Side-chain edits in a nanobody designed against YcgR

An exposed loop glutamate, followed closely by a valine and an isoleucine, distinguished the site studied on the flagellar brake protein YcgR of Thauera aminoaromatica. The structures and binding effects described here all came from computation, and none was measured.

Target sequence: MAELSTPSPASPAPLDGGRGDELEKFTLRGARQILQLLQDLITHRGLITAHTGGGHSFMTAVLKVDEERGRVVLDPSPDPQANRRALAAPRLTCVTQLDGIRIQFPLVGLGEGQDKGRPALFAPLPAEMLRLQRREFYRLQVPLAHELSCLLKAEDLARKPVEVSARVIDIGAGGVAVVVPTGAAEFVIGGTLPACRLALPDGEPIELDLEVRNLNRQTQRNGTEQLRVGLRFAALPRAADTRIQRYIFKTERALNAKARGGL

Starting nanobody: DVQLVESGGGLVQAGGSLRLSCAASGFTFSSYAMYWGRQAPGKGREWVSGISSSGGSTAYASSVKGRFTISRDNAKNTLYLQMNNLKPEDTALYYCAKQDWYSGEFPYWGQGTQVTVSS

Structure prediction before any mutation:
């Protein structure tokens, strides 16, 4: 029996991320493609959220791919209960990002064991991996030098309207993620922030309505606490969408030109 | 350590009202946004409503907006859901939830309270 769990309004996008037949063209089923994508996750040290069902998940990583035995090796959770839930689950749904692109794959037949004398989780290579290289799912990591900000119209702890200038850390066709100092404003998942202003490098700020999709506390290396707020564009005017896509496109090309130049 | 105990469910006729309560302990209740979710028989889980830590901001699923009112009493460490004009499709097990700010997940901490709306 699956454990009862809390409903989650800020869960990652559904496993299929949309309609099933629309996702088929983003689904990798070739063994070489799957091995390469898993190796890329290892090389980039990508953190993976592994969903065990019932609203439970844990953080993990692919430690290595054992090509000879046809299996992946995963980092176990430090929480023994999370490991027991993972081992009991009929499948593990793994979700991560690679260079702003959402990666999603199932693992079935999870077992525990040892890898070089250390506890590890093992599973057969996935039969498929979803790589959502598509405008709606792509999230550009905003370079710090761009200093993108979004002026949020929210409420403070005294229930009074406040405007908070929030630094944009990633941006995609469907929304932004921002950071604010802890305590600067109150947010609730599902709440709407009307008439916010997104400041792109060119032109006037874009006025847009935002919906809060997720909230996370983050501790920076210097010990400072920030609140990461995931925001969805609620009704994006076409002109605003065009400006956002242009920014993403130009920035992505500039970043790719640097990567090619270093070859 | 975190405990959330739901109460106030029951059997009610369509058009009726119920008020759910969630008693919270084991954390600083006034520092967290709180949420109600529900799961109907044979359906997936859905979010119903959320309220900010001070109570100043609220959010509702479109299916309940205008009929349900979320509230909190931080002095009593209690979350409420006033449900009016109940419909048979509101029949579900109702849970309150607290977010784990570090992981962003919502672990369940109570058993839920059953709401059954008859035609």
């Amino acid at each position: 029996m699956a454990e009862l769990s809390t409903p989650s309004p800020a869960s990652p996008a559904p496993l299929d991320g949309g309609r099933g037949d629309e996702l088929e063209k983003f689904t990798l089923r070739g063994a070489r493609q799957i091995l390469q994508l898993l190796q890329d996750l290892i090389t980039h040290r990508g953190l993976i959220t592994a969903h065990t069902g019932g609203g439970h998940s844990f953080m993990t990583a692919v430690l290595k791919v054992d090509e000879e035995r046809g299996r992946v090796v995963l980092d176990p959770s430090p929480d023994p209960q999370a490991n027991r839930r993972a081992l009991a689950a009929p499948r593990l749904t793994c979700v991560t990002q690679l260079d702003g692109i959402r990666i999603q794959f199932p693992l079935v037949g999870l077992g525990e064991g040892q890898d070089k004398g250390r506890p590890a989780l093992f599973a057969p290579l996935p039969a498929e991996m979803l790589r959502l290289q598509r405008r709606e799912f792509y999230r550009l990591q905003v370079p710090l030098a761009h200093e993108l900000s979004c002026l949020l119209k929210a409420e403070d702890l005294a229930r009074k309207p406040v405007e908070v200038s929030a630094r944009v850390i990633d941006i995609g066709a469907g929304g932004v993620a921002v950071v604010v100092p802890t305590g600067a404003a109150e947010f609730v998942i599902g709440g709407t922030l009307p008439a916010c202003r997104l400041a792109l490098p060119d032109g006037e700020p874009i006025e847009l309505d935002l919906e809060v999709r997720n909230l996370n506390r983050q501790t920076q290396r210097n010990g400072t606490e920030q609140l990461r707020v995931g925001l969805r564009f609620a009704a994006l005017p076409r002109a605003a969408d065009t400006r956002i896509q242009r920014y993403i496109f130009k920035t992505e090309r500039a970043l790719n030109a640097k990567a090619r130049g270093g070859l | 350590d975190v405990q959330l105990v739901e109460s106030g469910g029951g059997l009610v006729q369509a058009g009726g009202s119920l008020r759910l309560s969630c008693a919270a302990s084991g954390f600083t209740f006034s520092s967290y946004a709180m949420y109600w979710g529900r799961q109907a028989p044979g359906k997936g889980r859905e979010w119903v409503s959320g309220i900010s830590s001070s109570g100043g901001s609220t959010a509702y699923a479109s299916s309940v907006k205008g009929r349900f009112t979320i509230s909190r009493d931080n002095a009593k460490n209690t979350l409420y859901l006033q449900m009016n004009n109940l419909k048979p499709e509101d029949t579900a097990l109702y849970y309150c939830a607290k977010q784990d700010w570090y992981s962003g997940e919502f672990p369940y901490w109570g058993q839920g309270t059953q709401v059954t709306v008859s035609s």

Residues were numbered sequentially along each chain, without an antibody scheme. The glutamate, target Glu186, accepted hydrogen bonds from Ser52, Ser53 and Ser54 of the binder's CDR2. Binder Tyr35 covered target Val188 and Ile189, while binder Phe106 and Ala59 rested on target Ile189 and Gly190, respectively. From CDR3, Gln99 and Trp101 engaged the target strand carrying Leu215 and Arg217. Each round was made from and compared with the reference, the best design up to that point.

Round 1. Binder Ala33 was changed to Ser and Thr58 to Ile; they had only grazed target Phe187 and Val188, respectively. The pair was predicted to be harmless but no real gain, and was not kept. Although the pose shifted and contacts appeared elsewhere, both positions remained marginal, which probably explained their indifference.

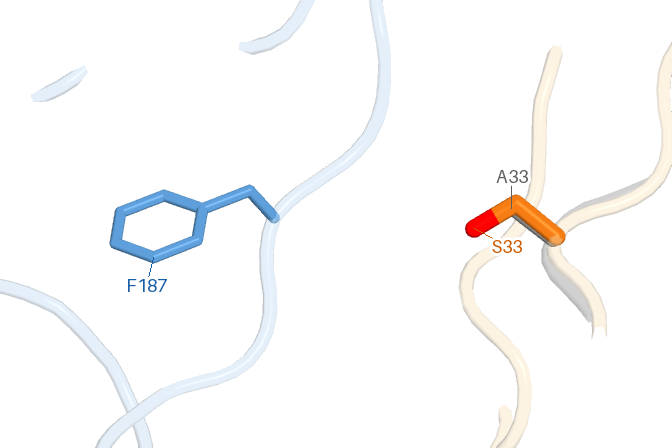
Ala33 to Ser beside target Phe187, with the old side chain in gray, the new one in orange and the target in blue. Only one of the repeated predictions is pictured each time, with dashes for its possible hydrogen bonds; the discussion ignores those that don't recur across predictions.

Round 2. The binder edits were Tyr32 to Trp and Ser54 to Gly. Tyr32 had no stable partner, whereas Ser54 bonded to target Arg159 and Glu186 through its backbone and to Glu186 through its hydroxyl. Predicted binding was far weaker. No reliable pose emerged, so the contacts offered no explanation.

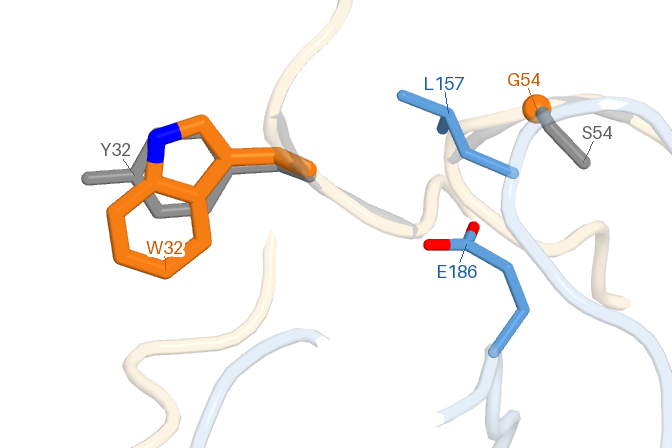
Tyr32 to Trp and Ser54 to Gly, with target Leu157 and Glu186.

Round 3. Ser54 to Gly, at the Glu186 contact, was combined with Asp100 to Tyr and Tyr102 to Glu. Binder Asp100 had made no lasting contact, and Tyr102 had brushed target Asn216 and Arg217. The design ranked lower. Binder Gly54 retained only its backbone bond to Glu186, and the new CDR3 side chains made faint contacts, perhaps too little to compensate.

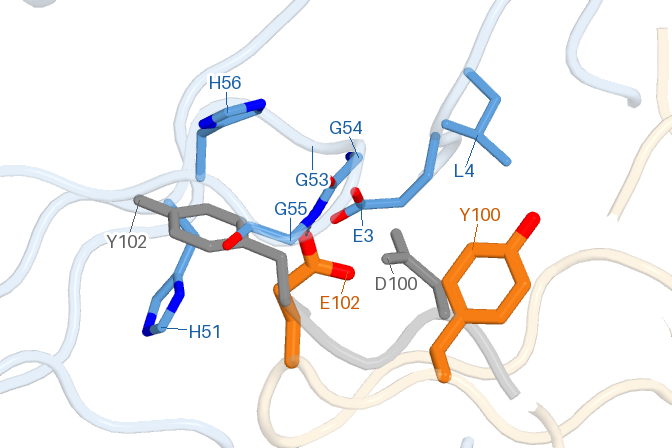
Asp100 to Tyr and Tyr102 to Glu, with target residues including His51 and Gly53 through His56.

Round 4. Binder Ala33 to Val, at the fringe of target Phe187, accompanied Ser54 to Gly, which removed a hydroxyl bonded to target Glu186. This variant was expected to be a far weaker binder. It could not be placed with confidence. Since serine had been tolerated at 33, branched valine may have been too bulky, although that edit was not isolated.

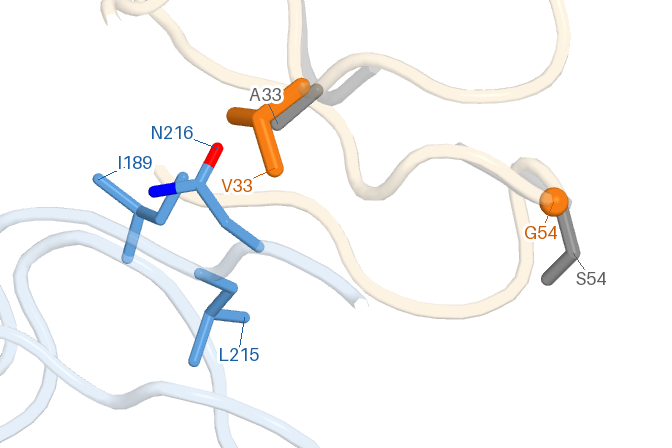
Ala33 to Val and Ser54 to Gly, with target Ile189, Leu215 and Asn216.

Round 5. The sole edit was binder Trp101 to Tyr. The indole had lain against target Leu215, Arg217 and Leu227, with a main-chain hydrogen bond to the Arg217 backbone. Predicted binding was far stronger, and this design became the reference. Tyrosine preserved the same contacts in a shifted pose, so they did not explain the gain; possibly the smaller ring fitted this surface more comfortably.

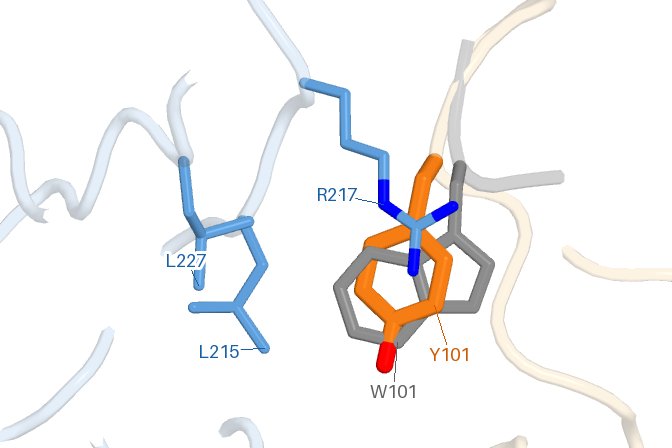
Trp101 to Tyr against target Leu215, Arg217 and Leu227.

Round 6. Ser54 to Gly, Asp100 to Glu and Tyr101 to Trp were made together. These binder residues had respectively bonded to target Arg159 and Glu186, skimmed Leu215, and covered Leu215, Arg217 and Leu227. The result was far inferior by the score. Tryptophan met only Arg217, Glu100 found no steady partner, and glycine kept just a backbone bond to Glu186. A loosened hold on both strand and loop was the likely cause.

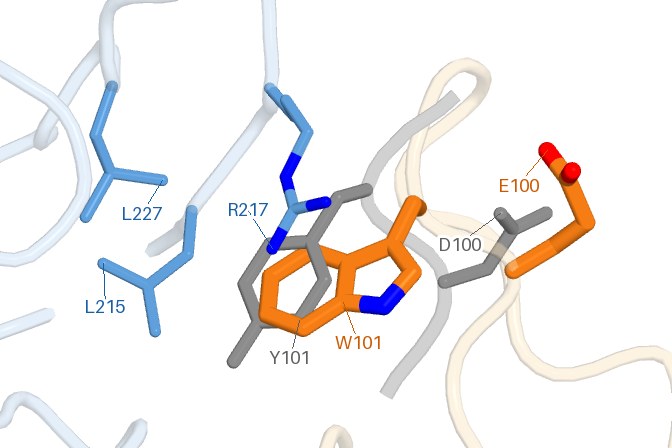
Tyr101 to Trp and Asp100 to Glu, with target Leu215, Arg217 and Leu227.

Round 7. Binder Gly104, which had no regular contact, was changed to Tyr, alongside Ser54 to Gly at the glutamate and Tyr101 to Trp at the strand. The combination was predicted to be harmful. Tyr104 reached target Arg102, Leu132 and Asn214, but Trp101 lacked the Leu227 contact and the backbone pairing with Arg217. The added packing apparently failed to offset the losses at 54 and 101.

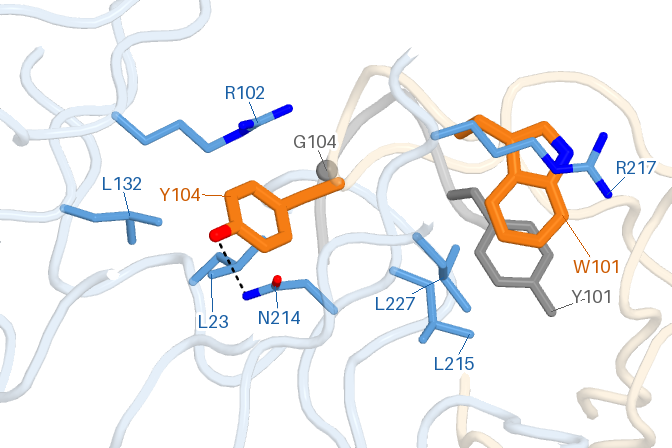
Tyr101 to Trp and Gly104 to Tyr, with target residues including Arg102, Leu132, Leu215 and Arg217.

Round 8. Ser103 to Trp and Glu105 to Tyr replaced binder residues lying loosely against target Arg102, and against Gln104 and Arg134 respectively. The design ranked slightly lower. Trp103 settled on target His51, Thr93 and Gln104, and Tyr105 on target Pro12 through Pro14. That N-terminal stretch was probably flexible, so contacts there may have been worth little.

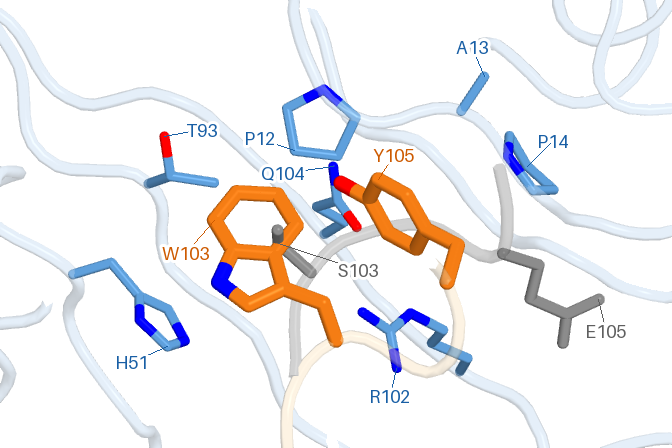
Ser103 to Trp and Glu105 to Tyr, with target residues including Pro12, Pro14, His51 and Gln104.

Round 9. The same lightly engaged binder positions received Ser103 to Trp and Glu105 to Thr. Predicted binding was weaker than for the reference. Tryptophan spread over target Pro14, His51, Thr93, Val95 and Gln104, while threonine met target Leu15 and Asp16. Broader contact again brought no benefit, perhaps because accommodating the indole moved the binder from a better pose.

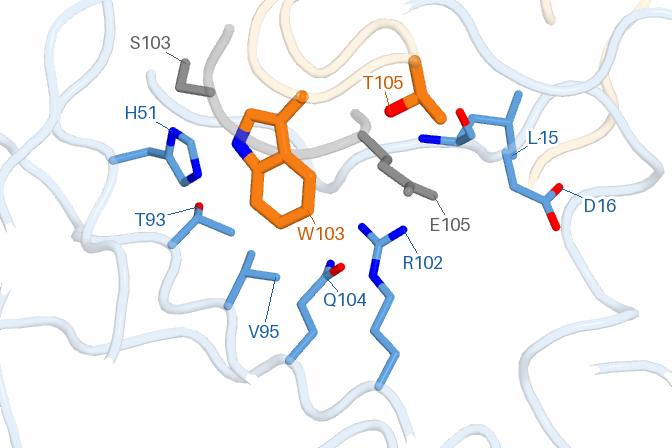
Ser103 to Trp and Glu105 to Thr, with target residues including Leu15, Asp16, His51 and Val95.

Round 10. Tyr102 to Glu was paired with Glu105 to Thr. Binder Tyr102 had leaned on target His51 and Arg217 and bonded through its backbone to target Arg102; binder Glu105 had scarcely reached Arg102 and Arg134. The design ranked higher, and both edits were carried forward. The backbone of binder Glu102 now bonded to target Asn216, binder Gln99 and Gly104 bonded to the target Leu215 backbone, and Thr105 lightly touched target Ile189. CDR3 seemed better aligned with the strand, though neither edit could be credited alone.

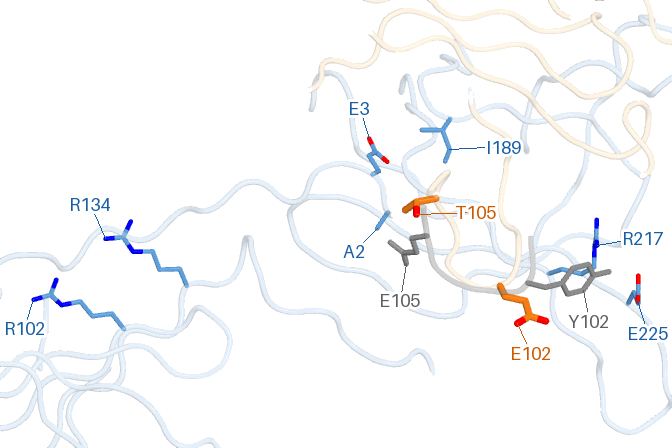
Tyr102 to Glu and Glu105 to Thr, with target residues including Arg102, Arg134, Ile189 and Arg217.

Round 11. Binder Ser53 was changed to His and Ser54 to Gly. Both hydroxyls had bonded to target Glu186, and the Ser54 backbone to Arg159 and Glu186. The pair was predicted to be helpful and entered the reference. His53 and the backbone of binder Gly54 held Glu186, while new backbone bonds joined binder Gly55 to Arg159 and Glu186, and binder Ser31 to target Arg217. Glycine may have let the turn direct its amides toward the carboxylate. It had earlier appeared only in lower-ranked combinations, so any benefit probably depended on context.

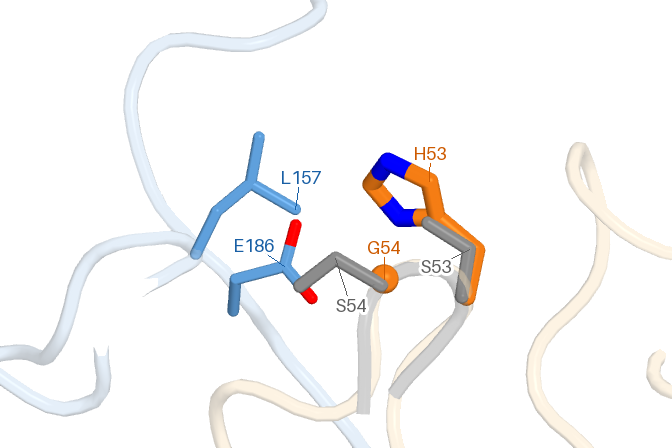
Ser53 to His and Ser54 to Gly, with target Leu157 and Glu186.

Round 12. The binder edits were Gly50 to Thr, in glancing contact with target Val188, and His53 to Ser, at a hydrogen bond to target Glu186. A far weaker binder was expected. Thr50 pressed on Val188 and Ile189 and bonded to the latter's backbone, but binder Tyr35 lost Val188 and Ser52 lost its Glu186 bond. The added side chain plausibly acted as a wedge beneath an established interface.

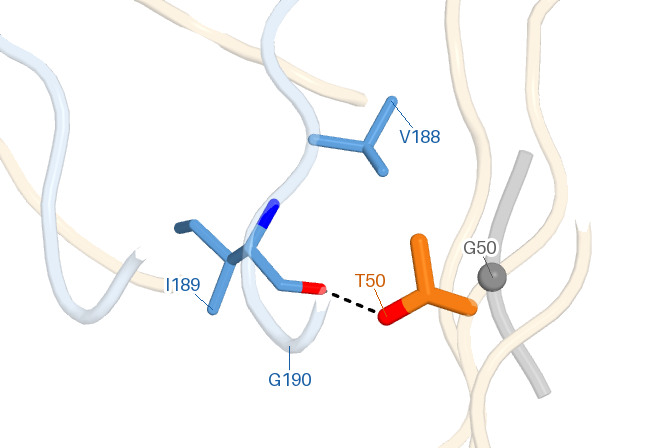
Gly50 to Thr beside target Val188, Ile189 and Gly190.

Round 13. His53 to Ser, Gln99 to Thr and Ser103 to Trp altered binder residues that had respectively bonded to target Glu186, gripped Leu215 and grazed Asn216. The variant ranked far lower. Ser53 still bonded to Glu186, but Thr99 lost steady contact and Trp103 engaged target Pro9 through Pro12. Threonine was probably too short to reach the strand, although the tryptophan may have shared the blame.

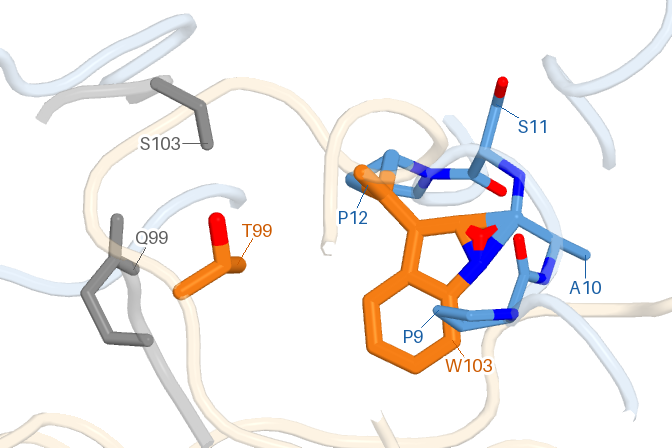
Gln99 to Thr and Ser103 to Trp, with target Pro9 through Pro12.

Round 14. His53 to Ser, at the Glu186 contact, was joined by Glu102 to Leu. Binder Glu102 had rested on target Gly55 and made a backbone bond to target Asn216. Predicted binding was essentially unchanged, and the reference stood. Ser53 hardly reached Glu186, while Leu102 met target Ala10 and kept the Asn216 bond. Unless the edits cancelled, neither the histidine nor the charge at 102 appeared essential.

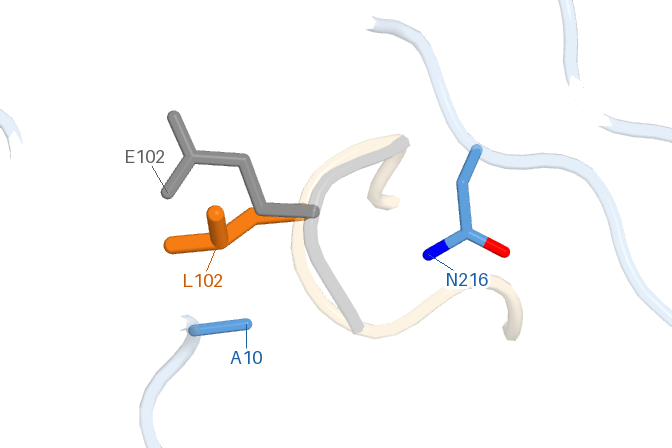
Glu102 to Leu, with target Ala10 and Asn216.

Round 15. The binder received His53 to Ser, Ser103 to Trp and Pro107 to Asp. Histidine had bonded to target Glu186, serine had skirted target Asn216, and proline had no persistent partner. By the score, the design was far inferior. No trustworthy pose remained to interpret; losing the rigid proline while adding a bulky ring may have disturbed CDR3.

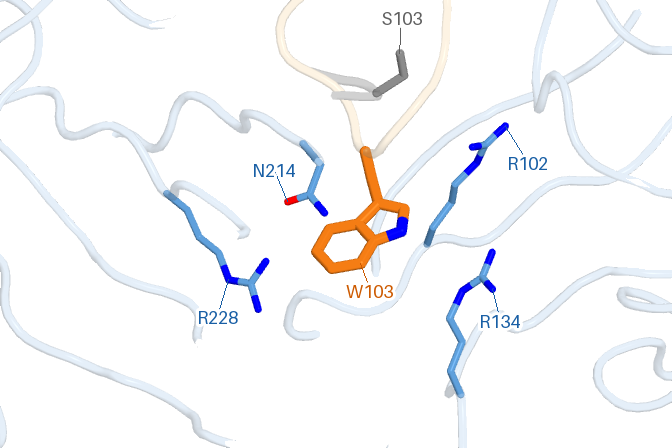
Ser103 to Trp, with target Arg102, Arg134, Asn214 and Arg228.

The best design overall was that of round 11, which ranked far higher than the start and had a confidently predicted interface. It carried Ser53 to His, Ser54 to Gly, Trp101 to Tyr, Tyr102 to Glu and Glu105 to Thr.

Final nanobody: DVQLVESGGGLVQAGGSLRLSCAASGFTFSSYAMYWGRQAPGKGREWVSGISHGGGSTAYASSVKGRFTISRDNAKNTLYLQMNNLKPEDTALYYCAKQDYESGTFPYWGQGTQVTVSS

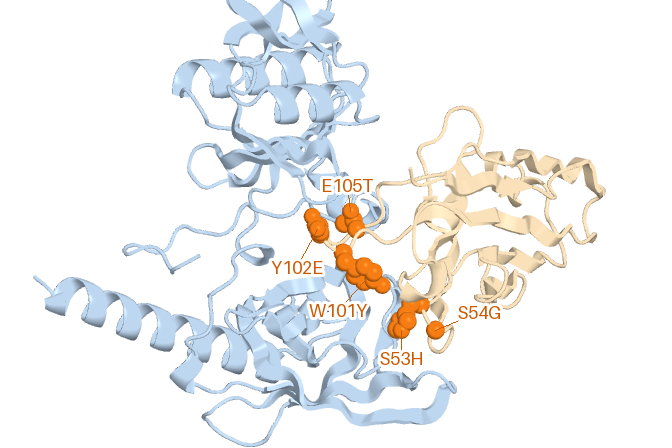
The whole final complex, with the target in pale blue, the binder in pale orange and side chains differing from the start as orange spheres.

The predictions favored a binder that held three parts of the site together. Around target Glu186, they favored hydrogen-bonding side chains at binder 52 and 53, followed by a glycine turn at 54 through 56 that offered its backbone. Over target Val188 through Gly190, the binder's aromatic Tyr35, Trp47 and Phe106 and small Ala59 supplied the packing, with glycine retained at 50. Along target Leu215 through Arg217, the preferred arrangement used a long polar glutamine at binder 99, backbone bonds from 102 and 104, and tyrosine rather than tryptophan at 101, the only gain traced to a single edit.

The predictions disfavored designs with branched residues at binder 33 or 50, a shortened side chain at 99, tryptophan at 32 or 103, or aspartate at 107, although each was tried only alongside other edits. New contacts with the target's N-terminal stretch did not improve predicted binding; a close fit to the loop and strand appeared to matter more than a larger footprint.